# A helical minibinder against a Cytophagales response regulatory domain

The surface covered by the binder was made of a helix of the target, the loop leading into it, and a neighbouring loop that runs into a second helix. The target was a response regulatory domain-containing protein from Cytophagales, and the binder was a 64-residue minibinder with two helices. All structures and effects described here came from computation, and none was measured in an experiment.

Target sequence: MADTKTILIAEDSSVILNLTKKILELQNYKIVTAKNGREVLNQVEKQKIDAILMDLNIPIKNGMDCTREIRNHENKEIAGVPIIAVTGNANNYTMEEFKEAGINAYLPKPLDFDMLVQTVKQYVS

Starting binder sequence: MSIRELIELFRFFIEEMKTDIAEYLIEMRRSGSDDEKEFRKFMREIREEFESIFRYLRRRLRRQ

Predicted structure:
Amino acid sequence: MADTKTILIAEDSSVILNLTKKILELQNYKIVTAKNGREVLNQVEKQKIDAILMDLNIPIKNGMDCTREIRNHENKEIAGVPIIAVTGNANNYTMEEFKEAGINAYLPKPLDFDMLVQTVKQYVS
Amino acid sequence: MSIRELIELFRFFIEEMKTDIAEYLIEMRRSGSDDEKEFRKFMREIREEFESIFRYLRRRLRRQ
Repeated sequence: MADTKTILIAEDSSVILNLTKKILELQNYKIVTAKNGREVLNQVEKQKIDAILMDLNIPIKNGMDCTREIRNHENKEIAGVPIIAVTGNANNYTMEEFKEAGINAYLPKPLDFDMLVQTVKQYVS
Repeated sequence: MSIRELIELFRFFIEEMKTDIAEYLIEMRRSGSDDEKEFRKFMREIREEFESIFRYLRRRLRRQ
């Protein structure tokens, strides 16, 4: 437990992004943020990320495509990073589609921040 | 969390919301847009954001 875990939050809404960051910082996580899929890919290349909260509706490269690209990465630590999807349209996706893309879990919008904290803890412990 | 910390979190949320609304209104005026889809999306996002923070706060206030 000596190492601080780094959570990447991919969300284009500043309100949700900054609120989620605040709540996770209260749990002693280091937070890195991205407002689009290109920024997500840049951040996973730039530093070790212990888990990603990935809004599936981020611009430039959506969260599903971003997940697929991460899973195809040459570096197995990057390719294997836990990815928790955040979506307001869970009905637009089957569980097979989540699994095929490599998503580890999902959280529906409106976000339940208690479930968010619990789910992050599950994947970075 | 103390009641003071909960109030501070709510104030933080309100300040972020004010900025987001101001940015939306500026963009709407600049574009001259009457894009119904973007307006409906913005209203939905605001509702969801309030719902999330109210759920979080209510659970902690109910316990107290």

In the starting model, binder helix 1 lay along target V15, N18, L19 and K22. Binder helix 2 reached from target S13 and I16 to the stretch between P110 and D114. Each trial made changes in the parent, meaning the best design up to that point, and was compared with it.

## The polar contacts at target S13, N18, L111 and D114

Trial 1 changed E to Q at position 16 and R to Q at position 60. Binder E16, in helix 1, had rested against target V15 and hydrogen-bonded to N18, while binder R60, in helix 2, had formed a salt bridge with target D114. The pair was predicted to be deleterious, and the starting design remained the parent. The variant could not be placed on the target with confidence. Glutamine can hydrogen-bond but carries no charge, so losing the salt bridge or weakening the bond to N18 may have been responsible.

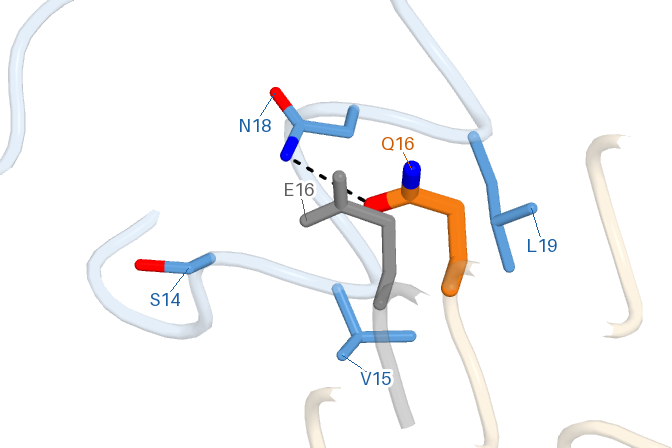
E to Q at position 16 near target V15 and N18, with the old side chain in gray, the new one in orange and target residues in blue. Only one of the repeated predictions is pictured each time, with dashes for its possible hydrogen bonds; only those that persist from model to model count as bonds in the text.

Trial 2 changed E to Q at position 45 and R to G at position 58, two helix 2 residues that had no consistent contact with the target. This variant scored above the parent and replaced it. Binder Q45 just grazed target S13, G58 stayed out of contact, and binder Y56 gained a contact with target I23. Removing a negative charge near target D12 might have helped, but the contacts offered little explanation.

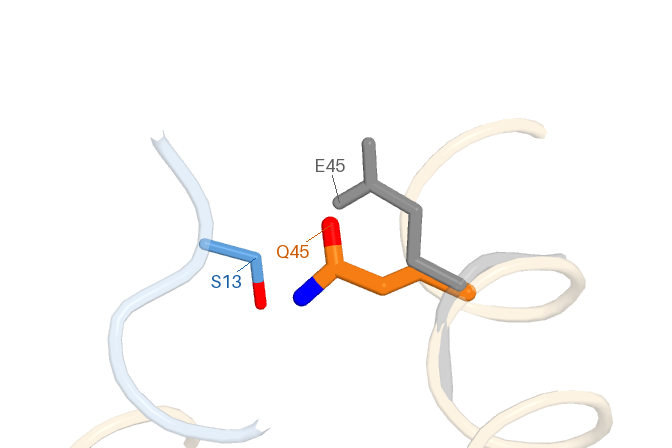
E to Q at position 45, with target S13.

In trial 3, the changes were S to D at position 52 and R to F at position 60. Binder S52 had hydrogen-bonded to the backbone of target L111 and lain against F113, and binder R60 had paired with target D114. The design was predicted to bind much worse and was dropped. No reliable placement emerged. Aspartate probably suited this site poorly, since it brings a charge close to an aromatic ring and normally cannot donate a hydrogen bond. Phenylalanine also gave up the salt bridge, so either change could have mattered.

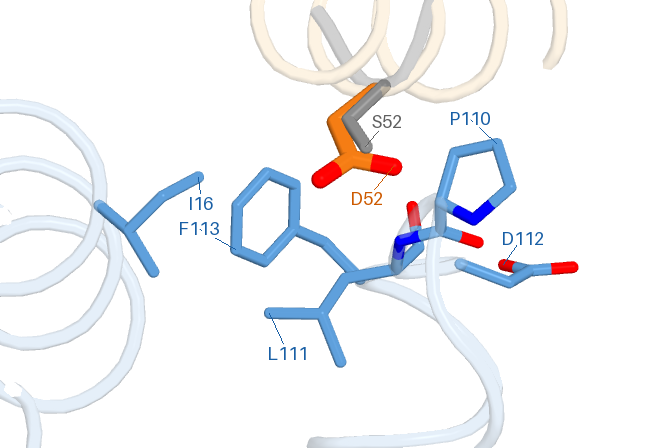
S to D at position 52, with the variant laid onto the earlier design's pose, near target L111, D112 and F113.

Trial 4 combined E to R at position 16 with Q to H at position 45. Binder E16 had contacted target V15 and N18, and binder Q45 had only brushed target S13. The result ranked far lower than the parent, which was kept. The binding mode was again uncertain. As in trial 1, the glutamate beside N18 was gone, which hinted that it was useful, although histidine may have contributed to the decline.

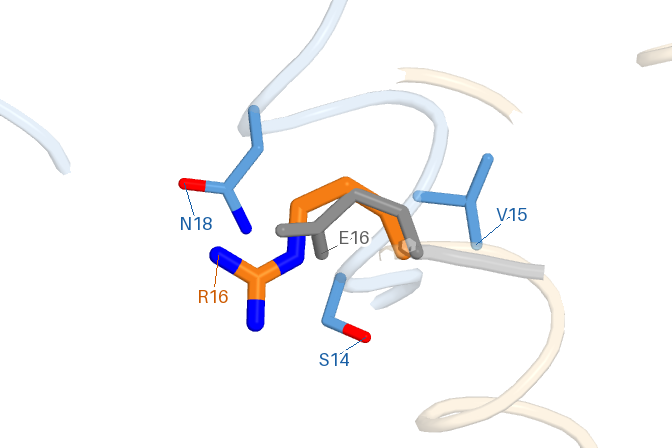
E to R at position 16, with target S14, V15 and N18.

## The aromatic contacts and the approach to target D112

Trial 5 changed F to Y at position 12 and Y to M at position 56. Binder F12 had lain against target N18 and K22, and binder Y56 against target I23, F113 and D114. Together the changes were predicted to impair binding severely, and neither was retained. The model did not settle on a trustworthy complex. Flexible methionine may have been a poor substitute for a flat ring next to F113, or the added hydroxyl at position 12 may have lacked room.

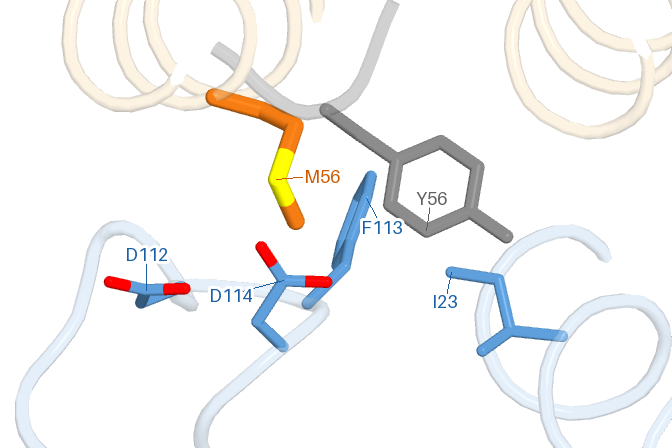
Y to M at position 56, with target I23, F113 and D114.

Trial 6 paired I to V at position 21 with R to A at position 55. Binder I21, in helix 1, had no regular target partner, whereas binder R55 had leaned on target D112. The variant scored far below the parent and was set aside. Neither new side chain kept up a contact with the target. Losing a long, positive side chain beside an aspartate was a plausible cause, though the smaller valine could also have loosened the binder's own packing.

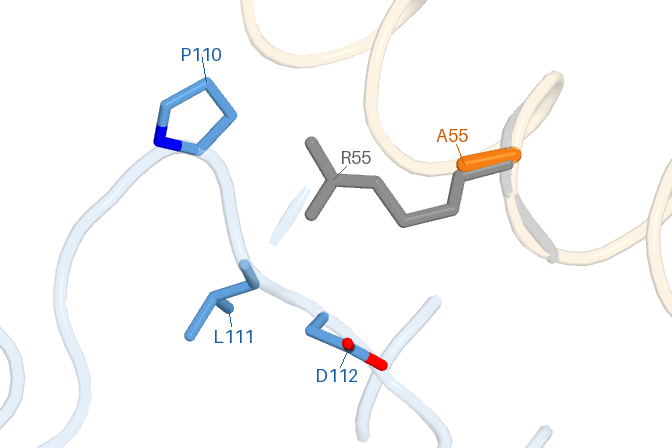
R to A at position 55, with target P110, L111 and D112.

## Around target V15 and P110

Trial 7 changed D to E at position 20, in helix 1, and E to I at position 51, in helix 2. Binder D20 had touched target V15, and binder E51 had touched target P110. The combination was predicted to be beneficial and became the parent. Both new residues kept those partners. In addition, binder F12 reached target L19, binder M17 reached target V15, and binder R55 hydrogen-bonded to the backbone of target P110. Glutamate favors a helix more than aspartate does, and isoleucine offers a nonpolar surface to proline, so either might have helped seat the binder.

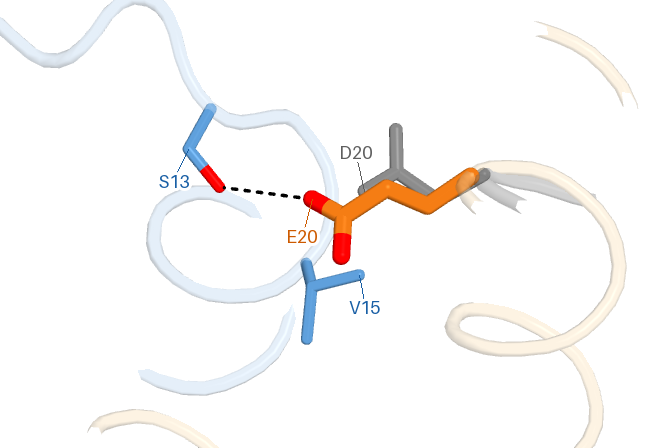
D to E at position 20, with target S13 and V15.

Trial 8 made two alanine changes, E to A at position 20 and R to A at position 55. Binder E20 had sat against target V15, while binder R55 had contacted target D112 and the P110 backbone. This design ranked lower, leaving the parent in place. Binder A20 only skimmed V15, A55 had no lasting contact, and binder M17 lost V15. The recurrence of A55 in a poorer design pointed toward the arginine, without isolating it.

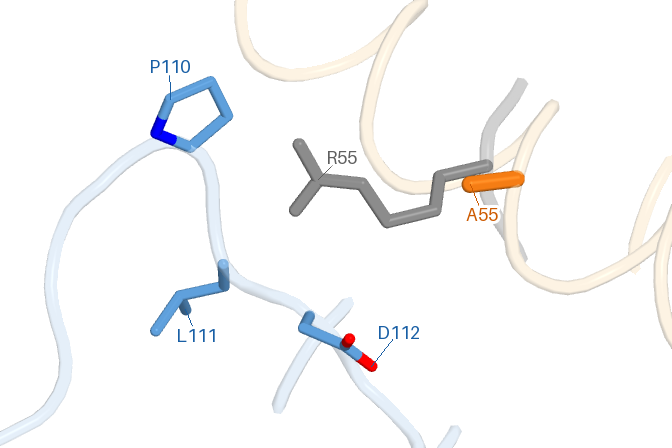
R to A at position 55, beside target P110 and D112.

Trial 9 changed E to I at position 48 and I to V at position 51, both helix 2 residues that had rested on target P110. It was predicted to bind worse and was not carried forward. Both replacements still touched P110, and binder I48 also reached target K109, while binder M1 lost target L26. Isoleucine cannot complement a lysine's charge, and both new residues are branched near the backbone, which helices tend to disfavor. The contacts themselves did not account for the drop.

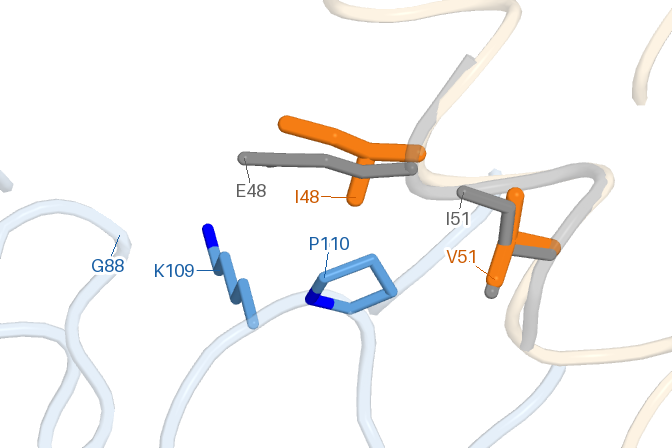
E to I at position 48 and I to V at position 51, with target K109 and P110.

Trial 10 introduced E to L at position 16 and E to L at position 20. Both binder glutamates had touched target V15, and E16 had also hydrogen-bonded to target N18. The effect was predicted to be strongly deleterious, so the parent stood. The variant had no dependable position on the target. Although leucine might seem a good partner for valine, its side chain cannot hydrogen-bond to N18. Glutamine, arginine and leucine at position 16 had now all appeared in poorer designs, consistent with a preference for glutamate.

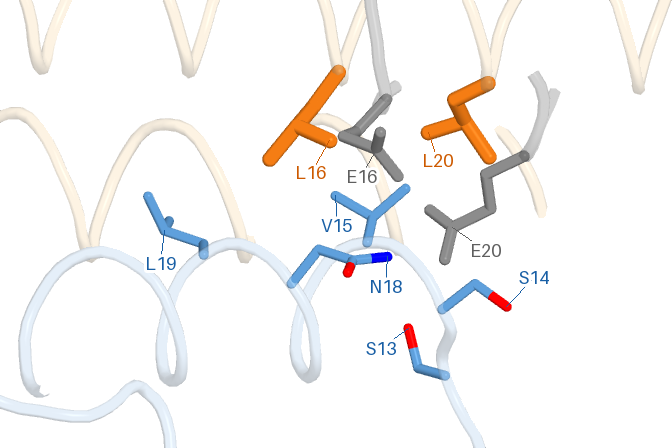
E to L at positions 16 and 20, with target S13, V15 and N18.

Trial 11 changed S to G at position 33 and E to A at position 49. Binder S33 lay in the connecting loop without a regular target contact. Binder E49, in helix 2, had hydrogen-bonded to target S13 and touched V15 and I16. The changes were predicted to improve binding, and both entered the parent. Binder A49 retained only V15, but binder K41 formed a salt bridge with target D12, Q45 settled against target S13, and E20 hydrogen-bonded to the backbone of target S14. Binder M1 lost target L26, and binder L9 lost target L19 and K22. A small nonpolar residue may have let helix 2 approach the D12 loop more closely, though glycine could also have eased the binder's turn.

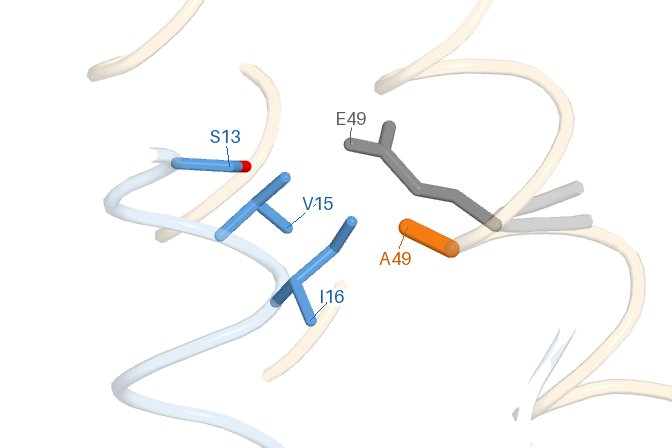
E to A at position 49, with target S13, V15 and I16.

## The flanks of the two binder helices

Trial 12 changed E to L at position 5 and Y to F at position 24, helix 1 residues that had not consistently reached the target. The pair was predicted to be neutral, and the parent was retained. Binder L5 met target L26 and binder L9 met target I23, while F24 remained uninvolved. However, binder F13 and E16 lost target V15, and binder E20 lost its bond to target S14. Gains at one end of the helix may have been offset at the other.

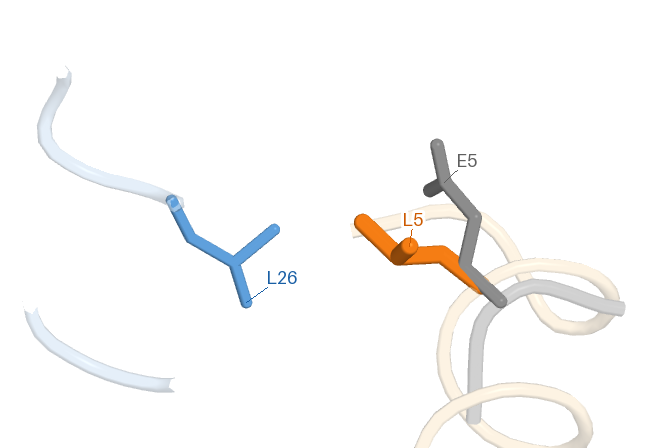
E to L at position 5, with target L26.

Trial 13 made three changes in helix 2: I to L at position 53, R to Y at position 55 and Y to E at position 56. Binder I53 had touched target L19, R55 had engaged target P110 and D112, and Y56 had covered target I23, F113 and D114. The variant scored far below the parent and was discarded. Its placement was too uncertain to assign contacts. Trading a ring for a carboxylate while removing an arginine probably made this face too negative for target D112 and D114, though the individual effects could not be separated.

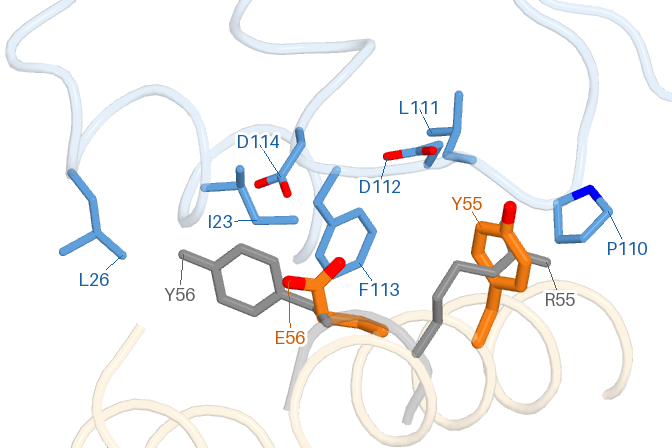
Y to E at position 56 and R to Y at position 55, with target I23, P110, D112, F113 and D114.

Trial 14 changed E to S at position 48 and I to E at position 51. Binder E48 had lain against target K109 and P110, and binder I51 against P110. The design ranked about level with the parent and did not replace it. Both new residues touched P110. Binder R55 exchanged its bond to the P110 backbone for a salt bridge with target D112, binder E20 bonded to the backbone of target V15, and binder M17 lost V15. This edge apparently tolerated polar residues, which argued against attributing trial 7 to isoleucine alone.

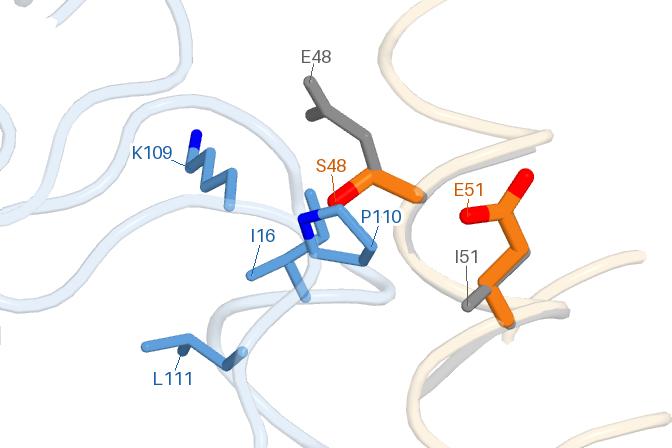
E to S at position 48 and I to E at position 51, with target K109 and P110.

Trial 15 made three changes in helix 1: F to Y at position 13, E to A at position 20 and I to A at position 26. Binder F13 had touched target V15 and L19. Binder E20 had touched V15 and hydrogen-bonded to target S13 and the S14 backbone, while binder I26 had no regular target partner. The set was predicted to be beneficial and became the parent. Binder Y13 kept only L19, A20 grazed V15, A26 remained out of contact, and binder E16 lost V15. These losses did not explain the gain. Still, A20 was evidently acceptable here, which strengthened the suspicion that A55 had been the liability in trial 8.

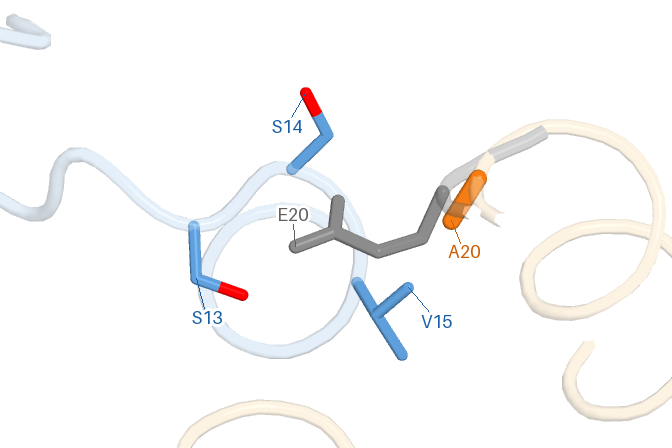
E to A at position 20, with target S13, S14 and V15.

## The arginines and rings facing target D114 and K22

Trial 16 changed R to P at position 55 and R to Q at position 59. Binder R55 had contacted target D112, and binder R59 had formed salt bridges with target D112 and D114. The variant was predicted to bind worse, and the parent was kept. Neither replacement held a target contact. Binder Q45 shifted from target I16 to V15 and a hydrogen bond with S13, and binder I53 gained target F113. Binder K41 lost target D12, and binder E48 lost target K109. The missing positive charges were a likely cause, perhaps compounded by proline distorting the helix.

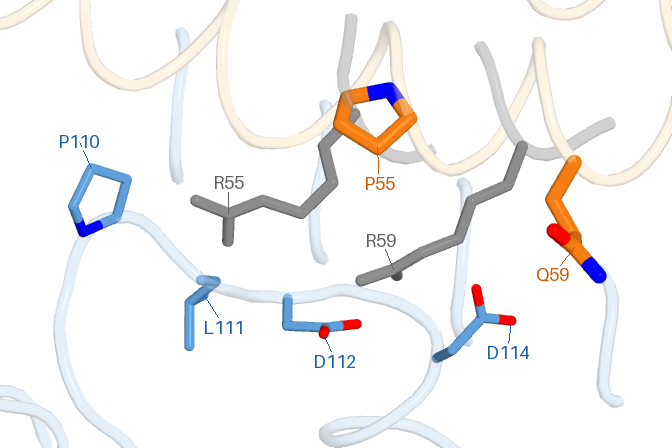
R to Q at position 59 and R to P at position 55, with target P110, D112 and D114.

Trial 17 changed F to M at position 12 and R to L at position 59. Binder F12 had spanned target N18, L19 and K22, and binder R59 had paired with target D112 and D114. The design scored below the parent and was not adopted. Binder M12 kept L19 and K22 but not N18, and L59 made only glancing contact with D114. Binder Y13 and E16 regained target V15, while Q45 lost target I16. The lost salt bridges, shared with trial 16, seemed a likely cost, and the missing ring may have added to it.

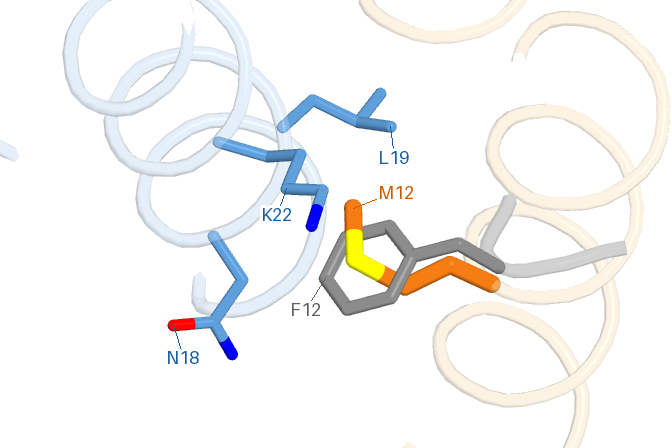
F to M at position 12, with target N18, L19 and K22.

Trial 18 changed Y to R at position 56 and R to G at position 60. Binder Y56 had lain across target I23, F113 and D114, and binder R60 had paired with D114. The changes were predicted to impair binding greatly and were rejected. Binder R56 touched F113 and took up a salt bridge with D114 but did not reach I23, and G60 had no stable contact. Binder I53 also lost target L19, and Q45 lost target I16. A relocated salt bridge apparently could not make up for the lost ring and the glycine in the helix.

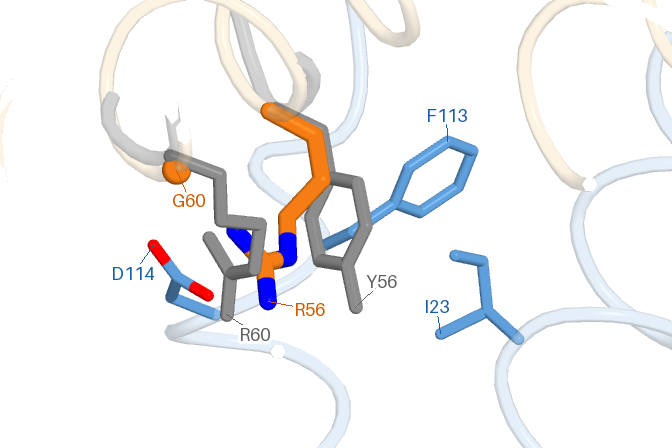
Y to R at position 56 and R to G at position 60, with target I23, F113 and D114.

## The interface as a whole

The best design was the one from trial 15. It ranked far higher than the start, and its interface was predicted with confidence. It differed from the starting binder in carrying Y13, A20, A26, G33, Q45, A49, I51 and G58.

Final binder sequence: MSIRELIELFRFYIEEMKTAIAEYLAEMRRSGGDDEKEFRKFMRQIREAFISIFRYLGRRLRRQ

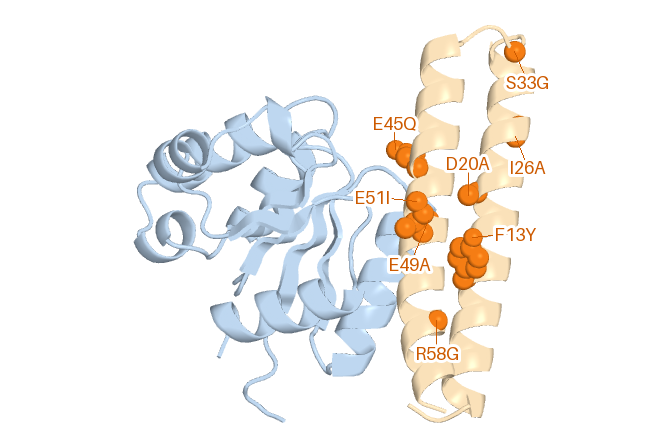
The whole final complex, with the target in pale blue, the binder in pale orange and the side chains that differ from the start as orange spheres.

Because changes always came in groups, the preferences at single positions were inferences. The predictions favored a largely nonpolar centre, with binder F12, Y13 and I53 around target L19, binder M17 and a small A49 against target V15, and the ring of binder Y56 across target I23 and F113. Within this surface they favored keeping binder E16 to hydrogen-bond with target N18, and the small hydroxyl side chain of binder S52 at the target L111 backbone.

Around that centre, the predictions favored complementary charge, above all arginines at binder positions 55, 59 and 60 facing target D112 and D114. At the other end, binder K41 and Q45 engaged target D12, and binder E48 paired with target K109. Binder positions 20, 48 and 51 allowed some variety, and extra nonpolar contact with target L26 brought no net predicted gain. The changes to avoid, by these predictions, were removing those arginines, replacing E16, F12 or Y56, and placing acidic residues at positions 52 or 56 beside the target's own aspartates.